Designing an antibody Fv against a bacterial ChrR cupin-like protein

A phenylalanine on a proline-rich helical stretch is the most distinctive residue of this site on the target, a bacterial ChrR Cupin-like domain-containing protein. Nearby strands and loops mix nonpolar and charged side chains.

Target sequence: MASTRVDYDSMDWTSAVPFYGPAAVQAGRELVQLKILSDRRAEGGGIAWLVKFDPPSGKLIKIVATALSDEHVFNLQGGRATKSGQPAHGSGGYSLNPKGQPHSAMIATETTALVIYTGEPDEVHSMELVEIAPAH

Starting design: VH: EVQLQQSGAELVKPGASVKLSCTASGFTFAIYAMHWVKQRPEQGLEWIGRIRPFLNYIKYDPKFQGKATITADTSSNAAYLQLSSLTSEDTAVYFCARKGYALDYWGQGTLVTVSS VL: DIVLTQSPASLAVSLGQRATISCRASESVYFADENFLHWYQQKPGQPPKLLIYRASNLHSGIPTRFSGSGSRTDFTLTINPVEADDVATYYCQQYLELPVAFGGGTKLEIK

Predicted structure:
């Protein structure tokens, strides 16, 4: 297979519904969109993409999923949040969700990341808008 | 209206194979995982596996690995279950179901009878 | 693998009374403030029908006399009041981990 080279800054964001399910769009708003950088499914590999989460003001996007392959997440802008909308521990860096493990994220502000799956992307159990909790 | 229409009943001999179909309408087929569930006469529900049609990823319960083959065709909005090397233990009704947050819509079921 | 144990295996309830069906999971199905346990109704000769998702959320079109409760490993489906149309077998199902698991079922009859 030849090397893949893309100029992702010139790519358009596309619907994440095929990967995150129909909850990726709520009340006409794209909560999550993708730029698919590589797709090795036909060769038994995984997928790499840029993801953008776009929560409405005053809300959190809450996602609960199980990793079906190792998921490497390289945060580029924004990041995971606490229930109160503050940056979560480790939100601005790298994370690994190991195959087989359930995990969750809350997103309070526009967030972009590079995501590399070593195989099948997450089984998304739920994706919902929730209220920001009061800070303690 | 969400509908899952399954193929008709099958009467087959031991050792043969059979391929069941589940045709979807009223929703965007490719973006929902499609599940297959077995129910033997007077018995409970057994999960066989599922396919994510757009992604073309398939998972099986280990006890059906090698017995069942799940495929999908997004151009015909159909999922398929193939059963191989049939025995009397394969006599059952086979359901397809769509996954929302749970298995929210089910087909009517297809009876497979394996008899000599 | 997660095993679901339902009790009782069958019960008979008078019209207008309360039916209570139990489901116990061998491992917790709780994660991120949600319980990934679902309830289905299957009438004779029909496919299963989703009643309740994530322990307590009523599926669209299901009457409010169906309700679900419980957390982690212990869950209850309540039918109150029981009507003649409720004669069916009820199944719990976990969908946090693969493989997906169903309970053994509870058959409800009218006495």
């Amino acid at each position: 297979m030849a090397s893949t080279r893309v100029d992702y800054d010139s790519m358009d964001w596309t619907s994440a519904v095929p990967f995150y399910g129909p909850a990726a769009v709520q009340a006409g708003r794209e909560l999550v969109q993708l730029k698919i950088l590589s797709d090795r499914r036909a060769e038994g590999g995984g997928i790499a993409w840029l993801v953008k989460f776009d929560p409405p003001s005053g809300k959190l996007i809450k996602i609960v999923a199980t990793a079906l392959s190792d998921e490497h997440v390289f945060n580029l802008q924004g990041g995971r949040a606490t229930k109160s909308g503050q940056p979560a521990h480790g939100s601005g860096g790298y994370s690994l969700n190991p195959k087989g493990q359930p995990h969750s994220a809350m997103i309070a502000t526009e967030t972009t990341a590079l995501v590399i799956y070593t195989g099948e992307p997450d089984e998304v159990h739920s994706m919902e808008l929730v209220e920001i909790a009061p800070a303690h | 209206e969400v509908q899952l229409q399954q193929s008709g009943a099958e009467l087959v001999k031991p050792g043969a194979s059979v391929k069941l179909s589940c045709t979807a309408s009223g929703f965007t087929f490719a973006i929902y995982a499609m599940h297959w569930v077995k129910q033997r006469p007077e018995q409970g529900l057994e999960w066989i596996g599922r396919i994510r049609p757009f992604l073309n990823y398939i998972k099986y319960d280990p006890k059906f690995q090698g017995k069942a083959t799940i495929t999908a065709d997004t151009s015909s909005n159909a999922a398929y279950l193939q059963l191989s090397s049939l025995t009397s233990e394969d006599t059952a009704v086979y359901f397809c179901a769509r996954k929302g947050y749970a298995l929210d819509y089910w087909g009517q079921g297809t009876l497979v009878t394996v008899s000599s | 693998d997660i095993v679901l144990t339902q009790s009782p295996a069958s019960l008979a309830v008078s019209l207008g009374q309360r039916a209570t069906i139990s489901c116990r999971a061998s491992e917790s199905v709780y994660f991120a403030d949600e319980n990934f346990l679902h309830w289905y109704q299957q009438k004779p000769g029909q496919p299963p029908k989703l009643l309740i998702y994530r322990a307590s959320n009523l599926h669209s079109g299901i009457p409010t006399r169906f309700s679900g409760s419980g957390s982690r490993t212990d869950f209850t489906l309540t039918i109150n009041p029981v009507e003649a149309d409720d004669v069916a077998t009820y199944y719990c199902q976990q969908y946090l981990e693969l493989p997906v698991a169903f309970g053994g079922g509870t058959k409800l009859e009218i006495k």

Every structure and outcome here is a model's computed view of the interface, and none is a laboratory measurement. Binder residues carry VH or VL and are numbered sequentially along each chain; all others belong to the target. Each round builds on the best design so far and is compared with it.

1. What follows from VH I31L, VL D33Y and VL R54Q? VH Ile31 rests against Val17 and Pro22, while VL Asp33 and VL Arg54 form salt bridges with Lys83 and Glu128, respectively. Prediction: the design ranks far lower, and the model cannot place it reliably. Losing the charge pairs may be responsible, but the replacements are not tested separately.

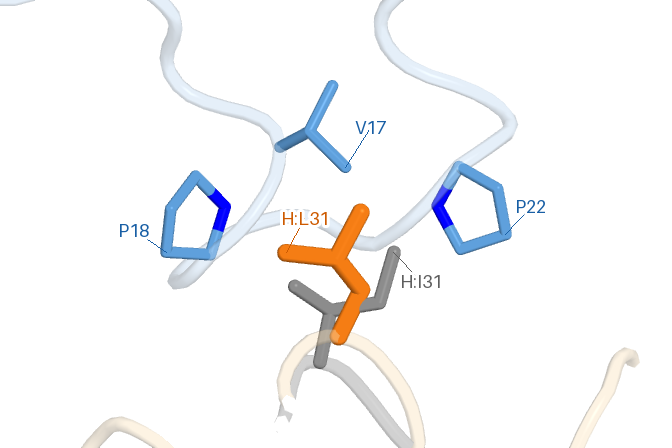
VH I31L near Val17, Pro18 and Pro22, with the old side chain gray, the new one orange and target residues blue. The close-ups each come from a single predicted structure, whose polar contacts are dashed; the text goes by what most predictions agree on, which may be fewer bonds.

2. How do VH A30I and VH I31A fare? VH Ala30 has no lasting contact, and VH Ile31 meets Val17 and Pro22. Prediction: the pair comes out ahead and is carried forward. Both new residues only graze the region around Pro18, and VH Leu55 settles against Arg41. Shifting the bulk may let the binder sit more comfortably.

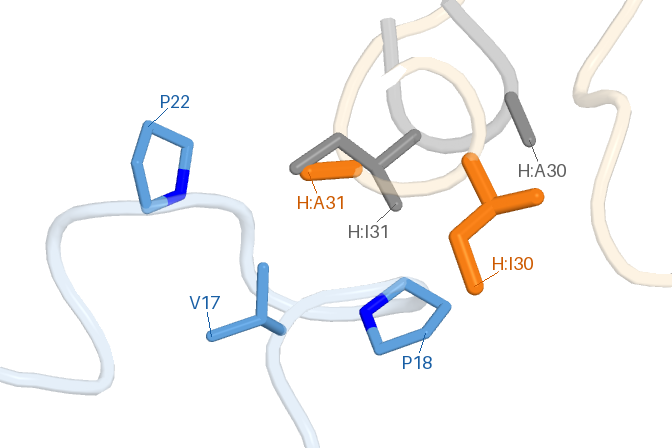
VH I31A and A30I beside Val17, Pro18 and Pro22.

3. What about VH L55F, VH Y57F and VL L98M? VH Leu55 contacts Phe19 and Arg41; VH Tyr57 contacts Arg41, Glu120 and Pro121; VL Leu98 brushes Leu68 and Glu123. Prediction: this ranks higher, and all three are kept. VH Phe55 adds Pro18, Leu34 and Ile36, VH Phe57 adds Phe19, Ile47 and Trp49, and VL Met98 fits against Leu68 and Glu123. Broader nonpolar contact plausibly outweighs the salt bridges to Glu120 that VH Arg50 and VH Arg52 lose.

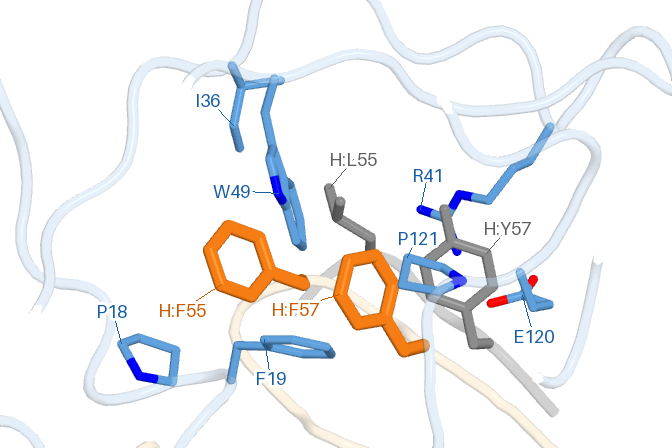
VH Y57F and L55F among Pro18, Phe19, Ile36, Arg41 and Trp49.

4. What do VH A31I, VH R50I and VL Y95F do? VH Ala31 touches Pro22, VH Arg50 pairs with Glu123, and VL Tyr95 hydrogen-bonds to Glu123 and lies against His125. Prediction: the design falls far behind, with no dependable bound arrangement. Stripping both a positive charge and a hydroxyl from around Glu123 may leave that acid without partners.

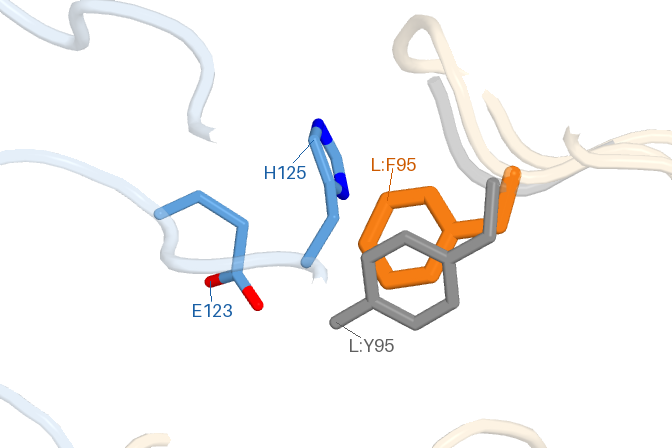
VL Y95F with Glu123 and His125.

5. What happens with VH I30R and VL Y95L? VH Ile30 skims Val17 and Pro18, while VL Tyr95 engages Glu123 and His125. Prediction: modelled binding is much weaker. VH Arg30 only grazes Pro18. VL Leu95 retains a backbone hydrogen bond to His125 but loses the ring's packing and the bond to Glu123, probably the greater cost.

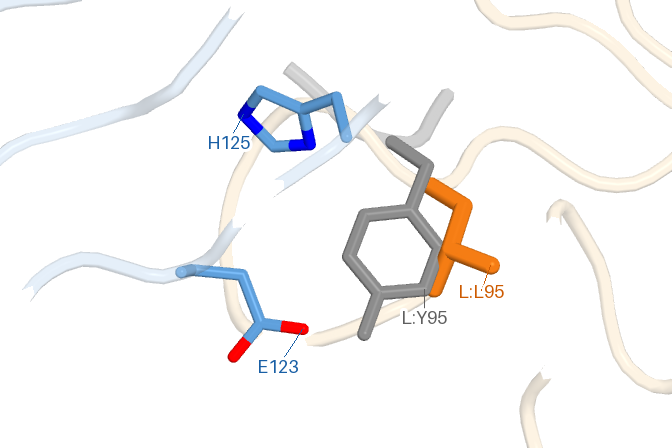
VL Y95L beside Glu123 and His125.

6. Where do VL F31I and VL L96F land? VL Phe31 covers Val64, Pro102, His103 and Ser104; VL Leu96 touches Pro102 and makes backbone hydrogen bonds to Thr66 and His125. Prediction: the ranking is about level, and neither is adopted. Only the Ser104 contact goes, suggesting that these positions accept some nonpolar alternatives.

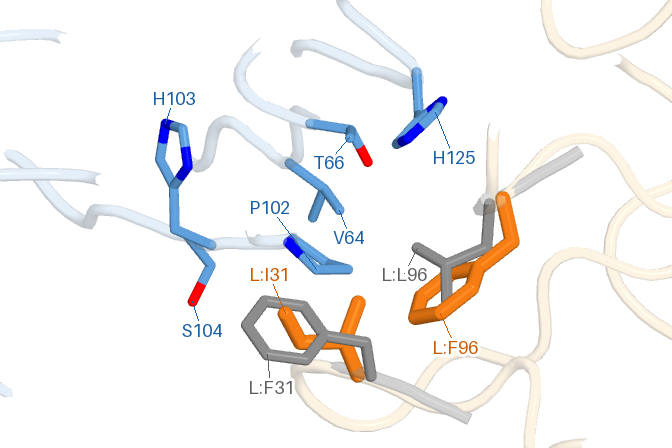
VL F31I and L96F near Val64, Thr66, Pro102, His103 and His125.

7. What does VL F36W do alone? VL Phe36 lies against Val64 and His125. Prediction: computed binding is stronger, so the replacement stays. VL Trp36 keeps those partners and reaches Ser126. VL Ala32 gains Val64, VL Phe31 loses Ser104, and VL Glu34 is no longer near the like-charged Glu128. Wider coverage and less repulsion may both help.

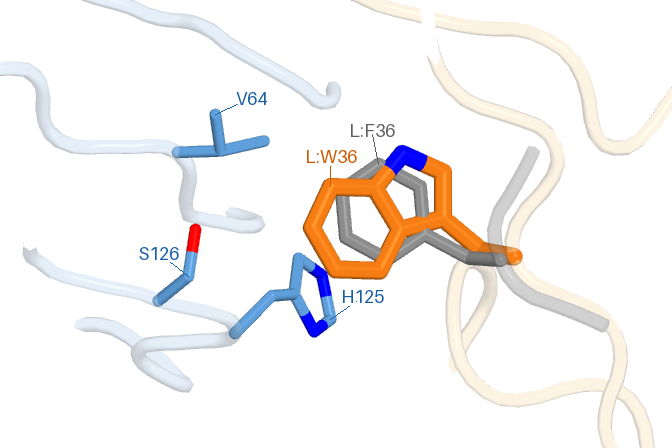
VL F36W with Val64, His125 and Ser126.

8. How do VH F55L, VH I58V and VL L96V compare? VH Phe55 spans Pro18, Phe19, Leu34 and Ile36; VH Ile58 brushes Glu120; VL Leu96 meets Thr66, Pro102 and His125. Prediction: the trio ranks far lower. VH Leu55 holds only Phe19, VH Val58 has no stable contact, and VL Val96 preserves its predecessor's partners. The shrunken contact at VH 55 is the likeliest cause.

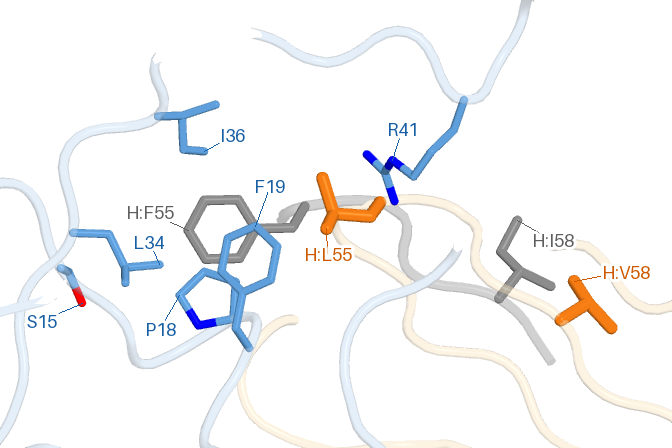
VH F55L and I58V, shown with Pro18, Phe19, Leu34 and Ile36.

9. What comes of VH Y32H, VH R52F and VL Y95I? VH Tyr32 touches Pro22, VH Arg52 lies along Phe19 and bonds to its backbone, and VL Tyr95 holds Glu123 and His125. Prediction: this comes out far behind. VH His32 keeps Pro22, but VH Phe52 shifts to Glu123, VL Ile95 scarcely reaches His125, and VL Met98 loses its packing. Neither nonpolar newcomer can supply a side-chain hydrogen bond, which may explain the drop.

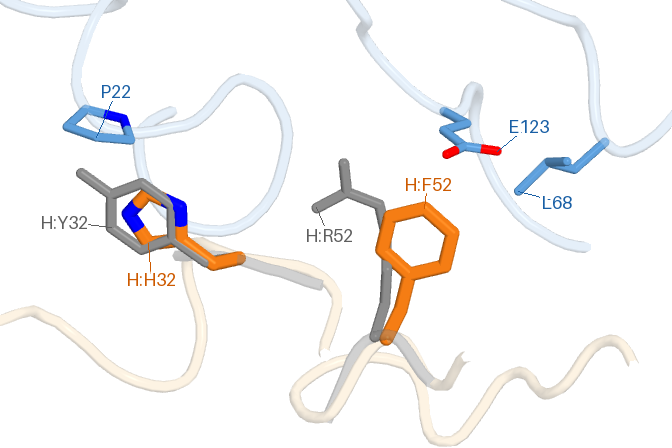
VH R52F and Y32H with Pro22, Leu68 and Glu123, the old binder overlaid on the new pose.

10. What is the effect of VH F54I, VH K99R and VL L96Q? VH Phe54 touches Pro18, VH Lys99 bonds to the His125 backbone, and VL Leu96 meets Thr66, Pro102 and His125. Prediction: expected binding is far weaker. VH Ile54 keeps Pro18 and VH Arg99 gains a salt bridge to Glu123, yet VL Gln96 loses the backbone bonds and Pro102, and VH Arg52 leaves Phe19. The new charge pair apparently cannot compensate.

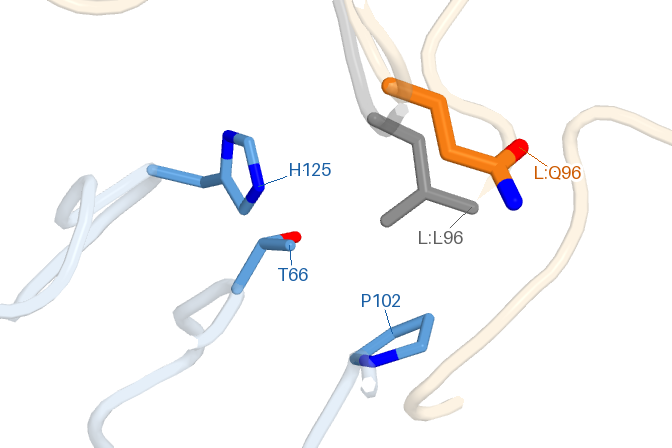
VL L96Q near Thr66, Pro102 and His125.

11. How does VL M98D fare? VL Met98 nestles against Leu68 and Glu123. Prediction: it ranks lower. VL Asp98 hardly reaches Leu68, which VH Lys59 also loses. A short, negative side chain seems poorly suited to a spot between a leucine and another acid.

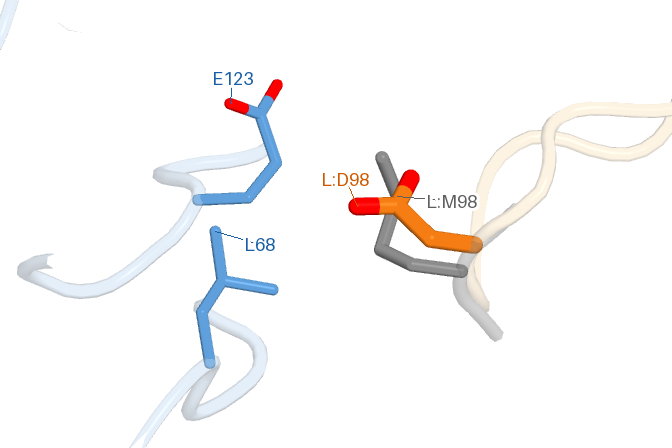
VL M98D beside Leu68 and Glu123.

12. What about VH I30M, VH Y32V and VL F31W? VH Ile30 skims Val17 and Pro18, VH Tyr32 meets Pro22, and VL Phe31 covers Val64, Pro102 and His103. Prediction: a far lower rank results. VH Met30 grazes Pro18 and VH Val32 keeps Pro22, but VL Trp31 loses Val64 and VH Arg52 leaves Phe19. The binder may shift as a whole, though the contacts single out no replacement.

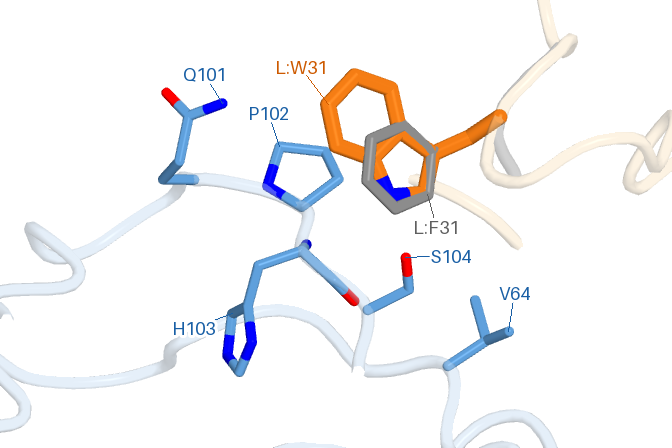
VL F31W with Val64, Pro102, His103 and Ser104.

13. What does VH F55M do alone? VH Phe55 spans Pro18, Phe19, Leu34 and Ile36. Prediction: modelled binding is much weaker. VH Met55 contacts Phe19 and Arg41 but misses Pro18, Leu34 and Ile36. As leucine also misses them, this patch probably needs the ring's breadth as well as its nonpolar character.

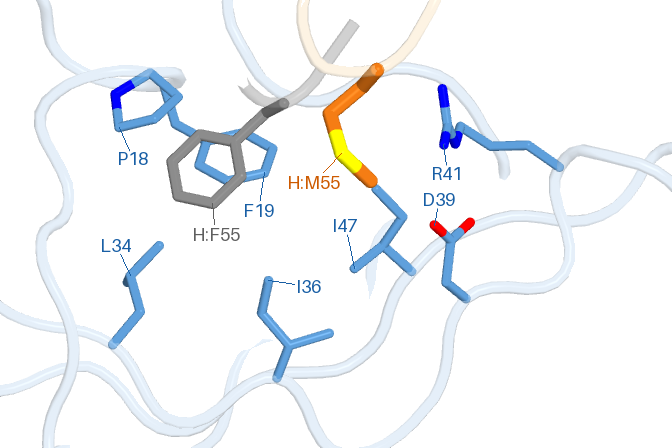
VH F55M among Pro18, Phe19, Leu34, Ile36 and Arg41.

14. What follows from VH N56S? VH Asn56 makes a backbone hydrogen bond to Arg41. Prediction: the ranking is essentially unchanged, and asparagine stays. VH Ser56 makes the same bond, presumably because the main chain supplies it.

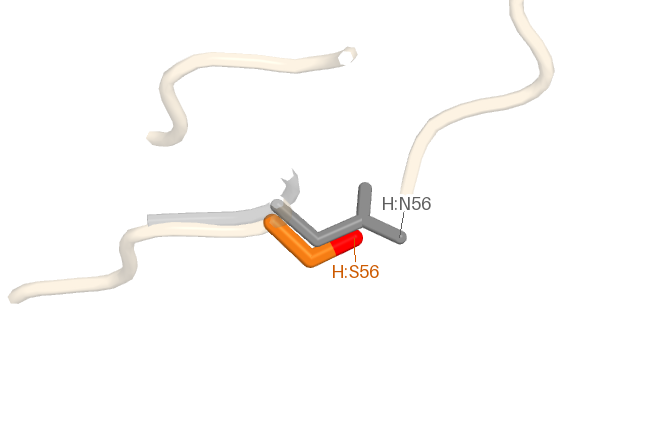
VH N56S, with no target residue close enough to draw.

15. How does VH N56A compare? VH Asn56 again meets Arg41 through its backbone. Prediction: the designs come out about even, and alanine is not adopted. The bond persists, and VH Ile58 adds a backbone bond to Glu120. The side chain at VH 56 appears to matter little.

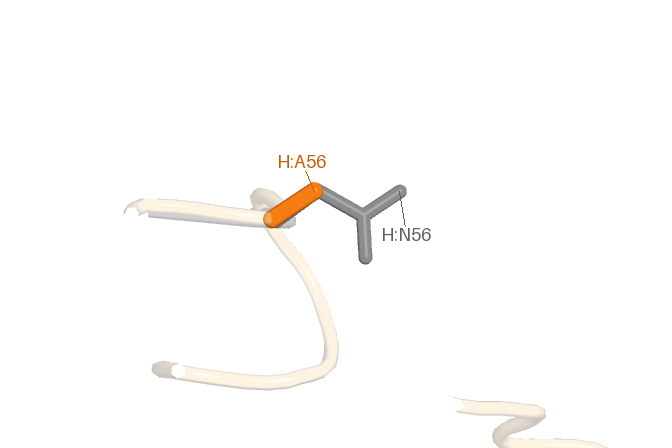
VH N56A, without any target residue near enough to show.

The best design overall comes from round 7 and ranks far higher than the start, with a confidently predicted interface. It carries VH A30I, I31A, L55F and Y57F, plus VL F36W and L98M.

Final design: VH: EVQLQQSGAELVKPGASVKLSCTASGFTFIAYAMHWVKQRPEQGLEWIGRIRPFFNFIKYDPKFQGKATITADTSSNAAYLQLSSLTSEDTAVYFCARKGYALDYWGQGTLVTVSS VL: DIVLTQSPASLAVSLGQRATISCRASESVYFADENWLHWYQQKPGQPPKLLIYRASNLHSGIPTRFSGSGSRTDFTLTINPVEADDVATYYCQQYLEMPVAFGGGTKLEIK

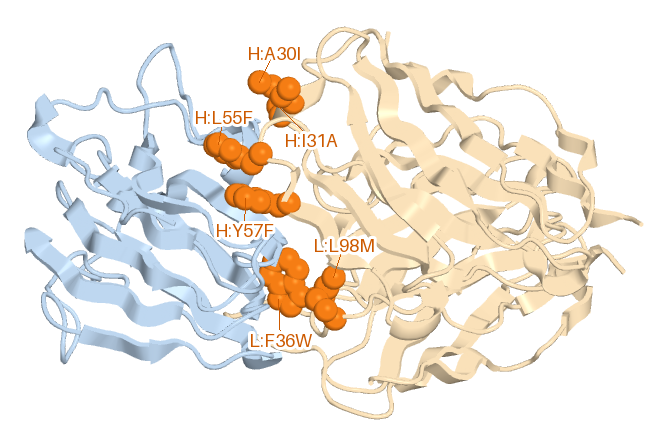
The final complex, with the target pale blue, the binder pale orange and side chains that differ from the start as orange spheres.

The predictions favor broad nonpolar side chains in two regions. Around Phe19, they favor phenylalanine at VH 55, supported by VH Phe57. Over Val64, His125 and Ser126, they favor tryptophan at VL 36. Single replacements support the choices at VH 55 and VL 36, and methionine over aspartate at VL 98, whereas VH Phe57, VH Ile30 and VH Ala31 come out ahead only in combinations.

The better-ranked designs also keep their polar partners: VH Arg50 and VL Tyr95 for Glu123, VH Arg52 for the Phe19 backbone, VL Asp33 for Lys83 and VL Arg54 for Glu128. That evidence comes from grouped replacements, as does the apparent preference for a nonpolar residue at VL 96. VH 56 tolerates small substitutes. The predictions argue against removing the ring at VH 55, placing an acid at VL 98, or giving up close packing for extra salt bridges to Glu120.